The target was a (2Fe-2S)-binding protein from Solitalea, possibly a single domain of it.

Target sequence: MAEKWIRIDSIEWIKTDVAQNYSIGISIINGRKVCIVKTGEELHAVQNSCPHAGGNLSHGWMEENMLICPIHRHKYNLLTGRGAEQQGDCLKTYELKQTDEGVFIKFTRSFLNPFNWFK

The binder was a nanobody (VHH) of 124 residues, numbered here sequentially along the chain.

Starting nanobody: QVQLQESGGGLVQAGGSLRLSCTVSGRTFGTSEMGWFRQAAGKGREFVAAMGSILGRTYHTDSVKGRFTISKDSAKNTMYLQMNSLKPEDTAVYYCAHINIFYTPYDVDGADNWGQGTQVTVSS

Backbone model:
Amino acid sequence: MAEKWIRIDSIEWIKTDVAQNYSIGISIINGRKVCIVKTGEELHAVQNSCPHAGGNLSHGWMEENMLICPIHRHKYNLLTGRGAEQQGDCLKTYELKQTDEGVFIKFTRSFLNPFNWFK
Amino acid sequence: QVQLQESGGGLVQAGGSLRLSCTVSGRTFGTSEMGWFRQAAGKGREFVAAMGSILGRTYHTDSVKGRFTISKDSAKNTMYLQMNSLKPEDTAVYYCAHINIFYTPYDVDGADNWGQGTQVTVSS
């Protein structure tokens, strides 16, 4: 499959926690909602729909490296996407690169098919 | 390159109102990364208000909540700041600025393109 880097044109930051040094926002890239998390100086991108019940992850919060869904408080490791012990689920993560020309997110051509966006 | 032009500043008595405008021109980009900042004489620039382009959420610094309202007309590429119940401590140069998407709208250091500024002076 061909790989494609897409520039992130906007992020709407929803939550900023100064004490814990993180921010959570949302972007739309090729019609797909992507949850963006900034921890310190690092950016992370994950699927916005919680794998458990479809909750909106960009409205959640962080506890250390775990992103917490606001609906049933399911937790996902931000770096690996793995759900907490006993959840048995996984969150899709996206590769990012930051350049002098902007922040880019990596898609494969299968990401342009909405039926494959939830892996 | 993005070009920003503020207008609407001036002299007003305390309790009065002003409406600032920021017109965006230049290469196409998302306008969600725009905010209003101000700089009082002898002080650094501080955040005033911002509006997101995805969900339309608005953000205001505490000292202006309830008095200032940010809005946007996407068809005109124009952002507005309606300033009501003005106080002498609101006296400052007001800037609109493009905010780098790596930064939150509250972060002055994230502003990477500034307008020329428009003076607002509130007399007692």

The site centred on target residues R7 to T16, mostly strand with a short loop, flanked by strand residues including I26, I28, K38 and L43. At the start, the nanobody's CDR2 hydrogen-bonded to target E12, and its CDR3 to target W13 and K38. All structures and binding effects described here were computed, not measured. Each design was made from, and compared with, the best one so far, called the template. Mutations always refer to the nanobody.

## Design 1: I54V+P105W

I54V+P105W gave a predicted gain and became the template. In CDR2, I54 had packed against target E12, I26 and I28. Valine kept these contacts and the backbone hydrogen bond to E12 while adding target S10, I11 and S27, perhaps because the shorter side chain let the loop sit closer. In CDR3, W105 only grazed target W13, as proline had. Nanobody Y59 gained a hydrogen bond to target E12.

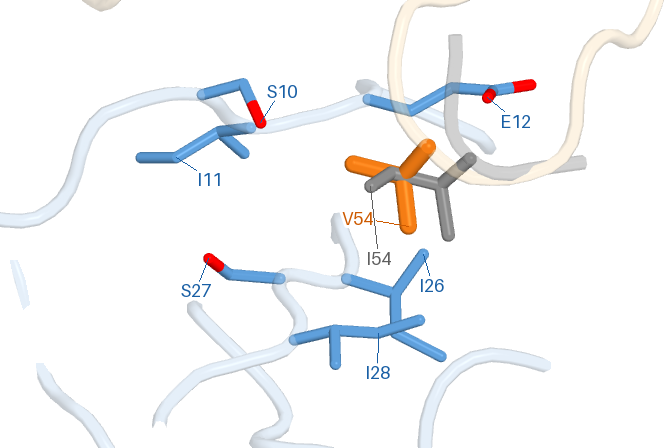
I54V among target S10, I11, E12, I26, S27 and I28, with the old side chain gray, the new one orange and target residues blue. Only one of the repeated predictions is pictured each time, with dashes for its possible hydrogen bonds; some don't hold up in repeat predictions, and the text doesn't count them.

## Design 2: F29N+S32A+F102L

Computed binding went up with F29N+S32A+F102L, and all three were carried forward. In CDR1, F29 had rested on target R7, whereas N29 brushed D9; A32 lost serine's faint contacts. In CDR3, L102 kept the backbone hydrogen bond to target K38 and the packing on L43 and V103, but left Q98. That hydrophobic patch apparently needed no aromatic ring, though no single mutation could be credited.

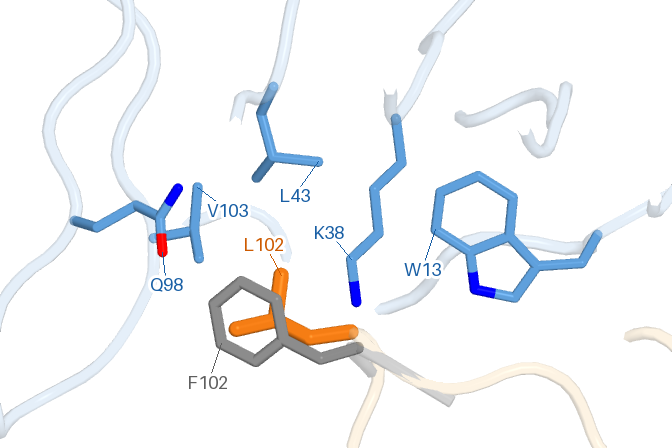
F102L beside target W13, K38, L43, Q98 and V103.

## Design 3: I101A

I101A brought a predicted loss. This CDR3 isoleucine had packed against target I8 and I11. Alanine retained the backbone hydrogen bond to target W13 but packed only on S10, and neighbouring L102 lost target L43. A methyl group was probably too small to cover the hydrophobic surface.

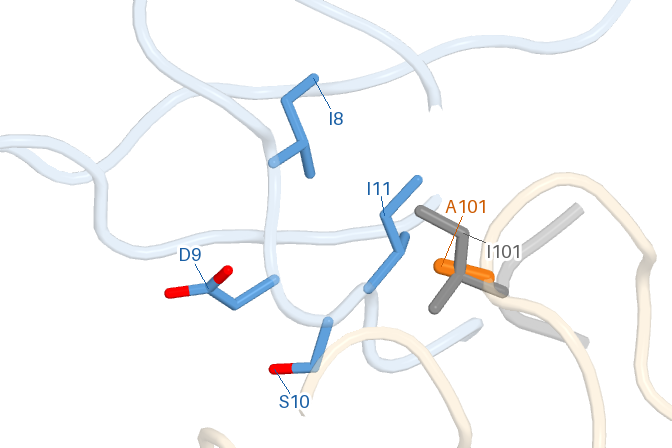
I101A against target I8, D9, S10 and I11.

## Design 4: G52H+W105Y

With G52H+W105Y, computed binding fell steeply, and no reliable pose emerged. G52 in CDR2 had lain just beside target E12, and W105 packed on target E12 and W13 in this template. Tyrosine is a fairly mild substitute for tryptophan, so crowding from a ring in place of glycine seemed the likelier cause.

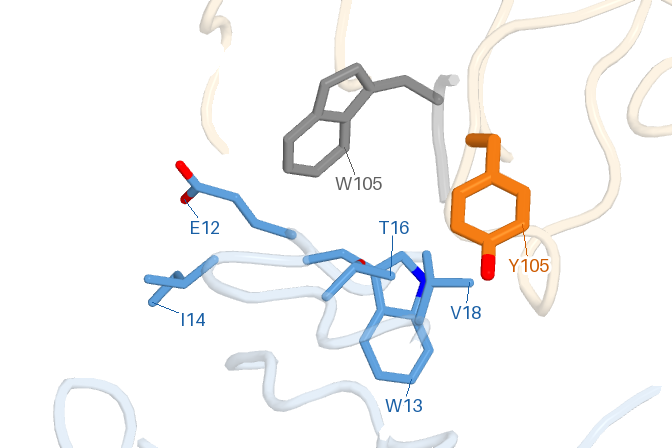
W105Y near target E12, W13, I14, T16 and V18.

## Design 5: G52R+R57H+L102P

G52R+R57H+L102P produced a large predicted loss, and the complex could not be modelled with confidence. Arginine again put bulk at position 52, while proline removed the backbone NH from a residue hydrogen-bonded to target K38. Either could have disrupted the fit. R57 had made only glancing contacts with target E12, I14 and H59.

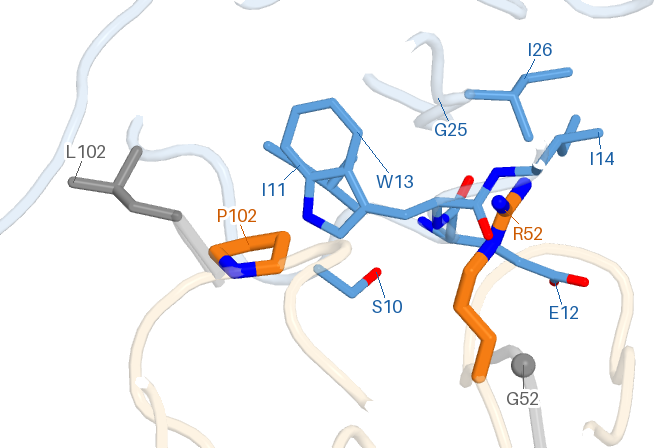
L102P and G52R laid onto the template's pose, near target S10 to I14, G25 and I26.

## Design 6: L55P

Computed binding dropped sharply on L55P, leaving no dependable pose. L55 in CDR2 had packed on target E12, I14 and I26 and made a backbone hydrogen bond to E12. Proline cannot donate such a bond and restricts the backbone, so it probably broke the loop's hold on the glutamate.

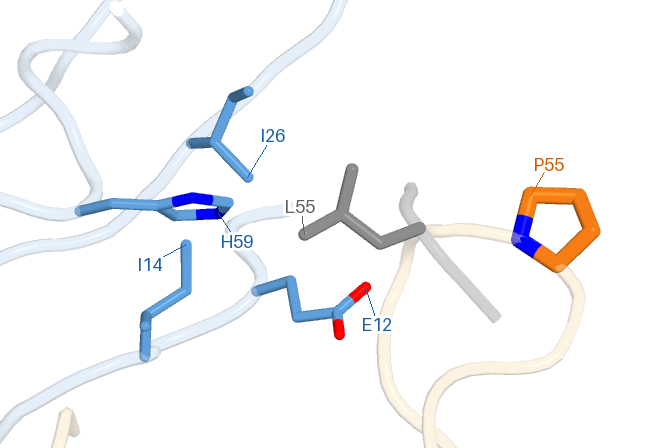
L55P laid onto the template's pose, beside target E12, I14, I26 and H59.

## Design 7: W105P

W105P left computed binding essentially unchanged, and the template stayed. The restored proline gave up tryptophan's packing on target E12 and W13, and nanobody Y59 moved its hydrogen bond from E12 to the W13 backbone. Tryptophan therefore looked dispensable, suggesting that I54V had supplied the gain in design 1.

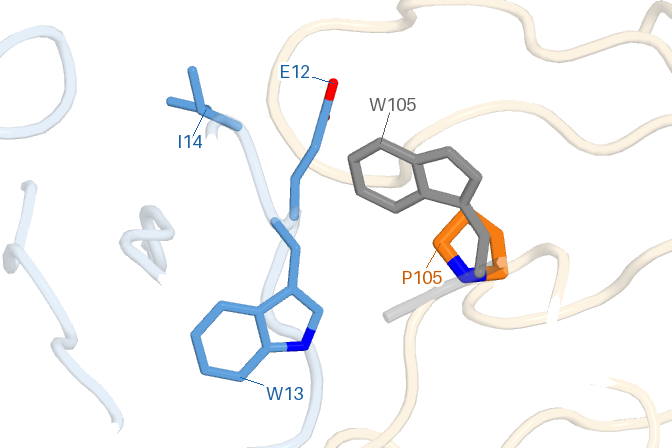
W105P next to target E12, W13 and I14.

## Design 8: E33S

E33S yielded a large predicted gain and became the template. E33 in CDR1 had packed on target S10, while serine had no lasting contact. Nearby, however, T31 formed backbone-to-backbone hydrogen bonds with target D9 and I11, and N29 packed on target E101. Nanobody S53 lost its hydrogen bond to S10. Removing a long, negative side chain near acidic D9 and E12 plausibly let CDR1 settle against the target's backbone.

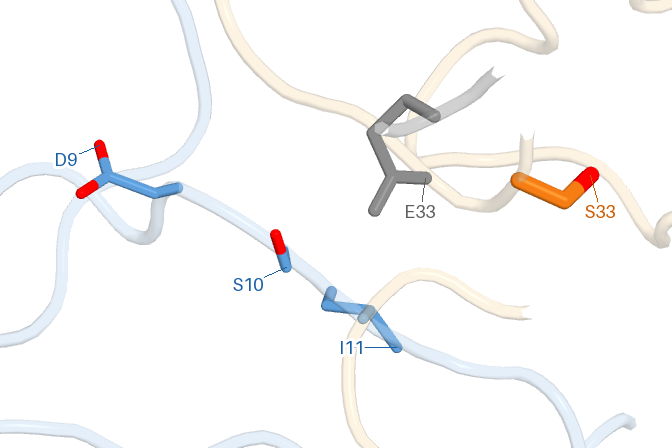
E33S near target D9, S10 and I11.

## Design 9: I101S+Y103F+Y106W

The CDR3 mutations I101S+Y103F+Y106W sent computed binding far down, with no trustworthy pose. Nanobody Y103 had only skimmed target W13, and Y106 target T16 and V18. I101 had packed on target I8, S10 and I11, so small, polar serine was the main suspect, in line with the alanine result.

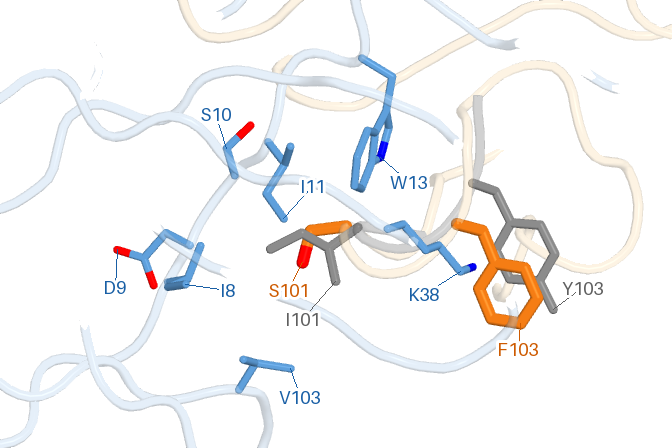
I101S and Y103F near target I8 to I11, W13, K38 and V103.

## Design 10: Y59F+I101M+L102H

A large predicted loss followed Y59F+I101M+L102H, and the binder's placement became uncertain. Y59F removed the hydroxyl able to bond with target E12, I101M put a flexible, unbranched chain by target I8 and I11, and L102H brought a polar ring to target L43 and V103. Their effects could not be separated.

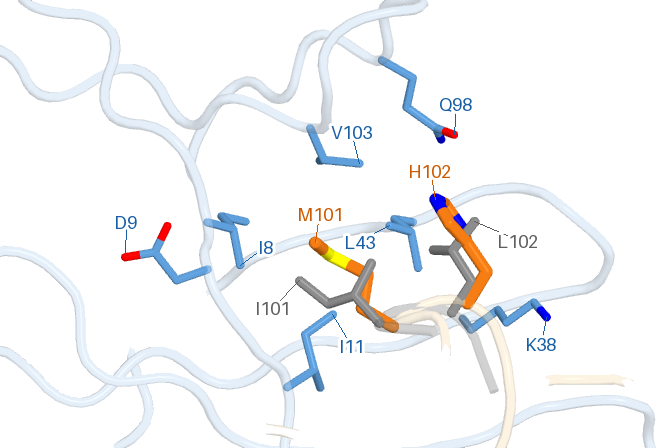
I101M and L102H near target I8, D9, I11, K38, L43, Q98 and V103.

## Design 11: I101L+Y106F

I101L+Y106F made no appreciable difference to computed binding and was not kept. Leucine preserved isoleucine's contacts and added target V103, suggesting that a similar branched hydrophobe could serve. F106 lost tyrosine's light touch on target T16 and V18. Small packing gains elsewhere came with lost hydrogen bonds from nanobody R57, Y59 and L102.

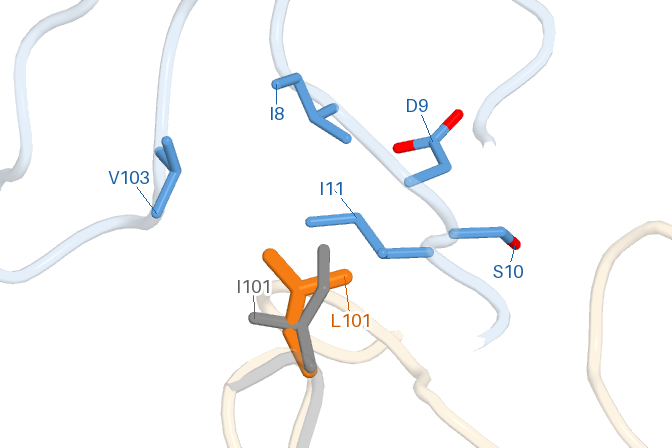
I101L against target I8 to I11 and V103.

## Design 12: R27I+Y106F

Computed binding went down heavily with R27I+Y106F. Neither arginine nor isoleucine at CDR1 position 27 held a target contact, nor did F106. Nanobody N29 lost target E101, and R57 lost its hydrogen bond to target H59. Y106F had been tolerated in design 11, pointing to R27I, perhaps through loop shape or lost positive charge near an acidic surface. The contacts did not explain a loss this large.

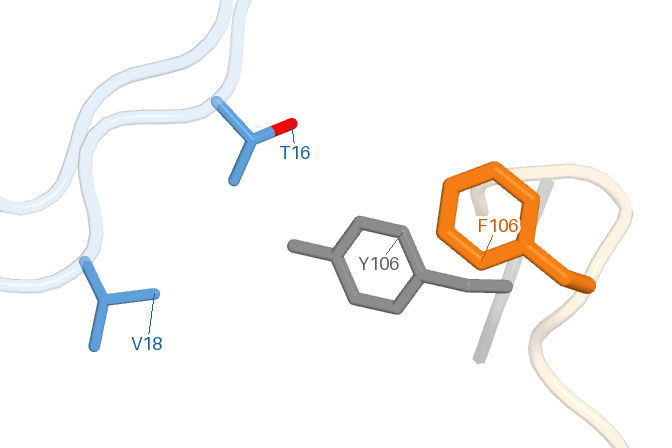
Y106F near target T16 and V18.

## Design 13: V54T+G56E+L102I

For V54T+G56E+L102I, the predicted loss was large. T54 gained a hydrogen bond to the backbone of target I26 but no longer packed on S10, I11, E12 or S27. E56 lost glycine's backbone bond to target E12 and placed a like charge near it. I102 let go of target V103, and the T31 backbone bonds vanished too. Any of the three mutations could have contributed.

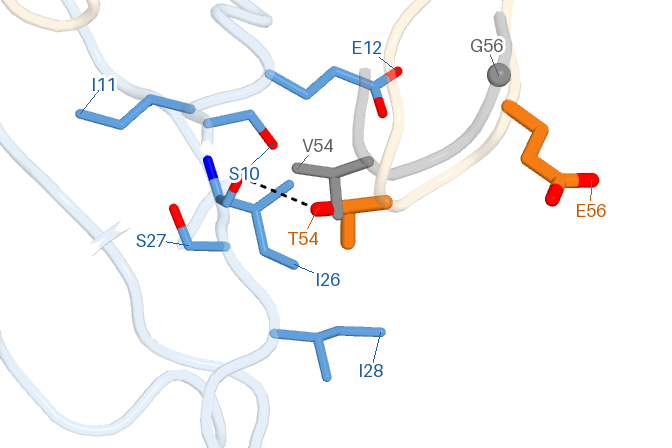
V54T and G56E beside target S10, I11, E12, I26, S27 and I28.

## Design 14: Y103S

Y103S was neutral for computed binding and was not adopted. Serine grazed target W13 just as tyrosine had, so the ring apparently added little. Nanobody Y59 lost its bond to target E12, and T104 its packing on W13, at no evident cost.

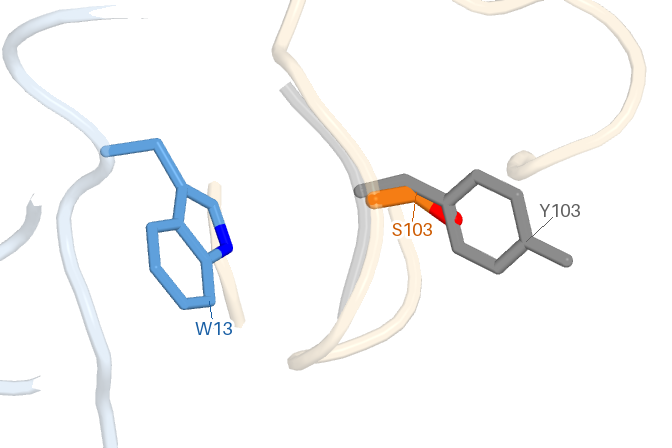
Y103S beside target W13.

## Design 15: T31A

T31A caused a steep predicted loss. The backbone hydrogen bonds to target D9 and I11 disappeared, leaving alanine in faint contact with D9 and S10. Alanine has the same backbone groups, so threonine's branched side chain, which favors extended conformations, probably helped hold them in position.

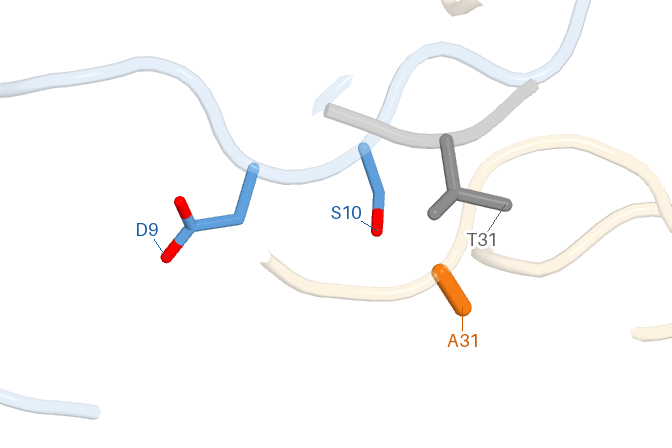
T31A beside target D9 and S10.

## Design 16: N29F+I101N

N29F+I101N lowered computed binding greatly and gave no convincing pose. In the template, N29 had hydrogen-bonded to the backbone of target D100 and packed on target E101; phenylalanine's side chain cannot form such a bond. Asparagine at nanobody position 101 set a polar amide against target I8 and I11. Both changes may have hurt.

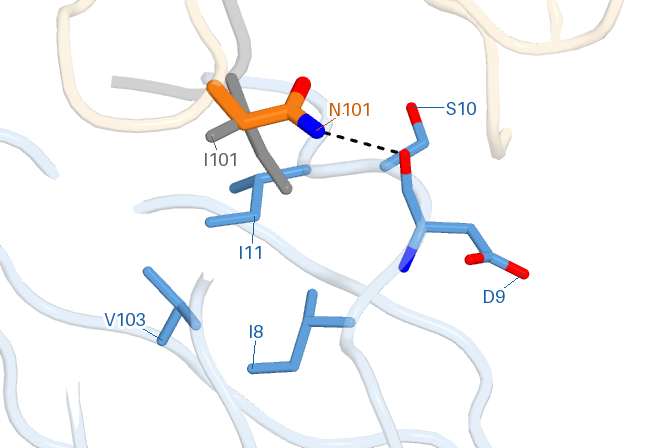
I101N near target I8 to I11 and V103.

## Design 17: R57T

Computed binding held level with R57T, so the template remained. Arginine's hydrogen bond to target H59 gave way to side-chain and backbone bonds from threonine to target E12. Nanobody Y59 lost its own bond to E12, and T104 its packing on target W13. The exchanges seemed to balance.

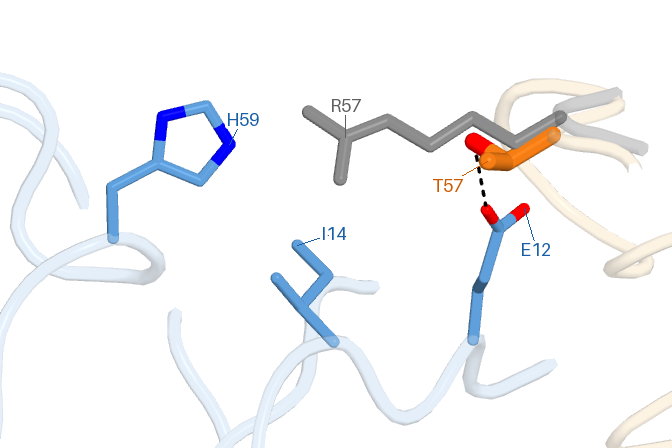
R57T near target E12, I14 and H59.

## Design 18: R57S

R57S showed neither a predicted gain nor a loss, and was not kept. Serine also traded the bond to target H59 for one to target E12, suggesting that this position needed neither length nor positive charge.

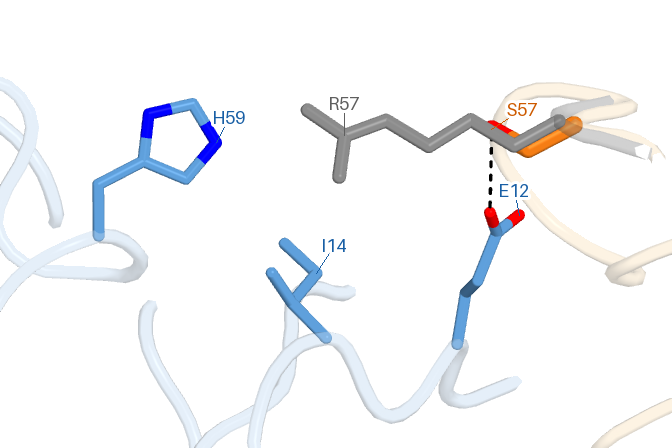
R57S near target E12, I14 and H59.

## The best design

Design 8 was the best overall, carrying F29N+S32A+E33S+I54V+F102L+P105W. It showed a large predicted gain over the start and a confidently modelled interface.

Final nanobody: QVQLQESGGGLVQAGGSLRLSCTVSGRTNGTASMGWFRQAAGKGREFVAAMGSVLGRTYHTDSVKGRFTISKDSAKNTMYLQMNSLKPEDTAVYYCAHINILYTWYDVDGADNWGQGTQVTVSS

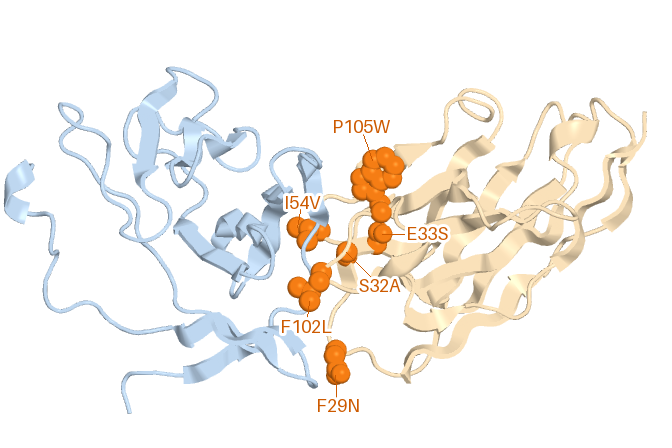
The final complex, with the target pale blue, the nanobody pale orange and side chains that differ from the start as orange spheres.

## What this target wants

The predictions favored backbone hydrogen bonds along target D9 to W13, supported by hydrophobic packing. In CDR1, they favored threonine at 31 to pair with target D9 and I11, and small, uncharged serine over glutamate at 33. N29 reached target D100 and E101, though its contribution was never isolated.

In CDR2, the favored arrangement had V54, L55 and G56 holding target E12 through their backbones, with the valine and leucine packing on target I26. In CDR3, it had isoleucine or leucine at 101 against target I8 and I11, and L102 bonded to target K38 and packed on L43 and V103. Nanobody positions 57, 103 and 105 tolerated substitution.

The predictions disfavored proline at 55, alanine at 31 and a small side chain at 101. With less certainty, since these came in combinations, they also argued against bulk at 52, an acid at 56, isoleucine at 27, polar residues at 101, and proline or histidine at 102.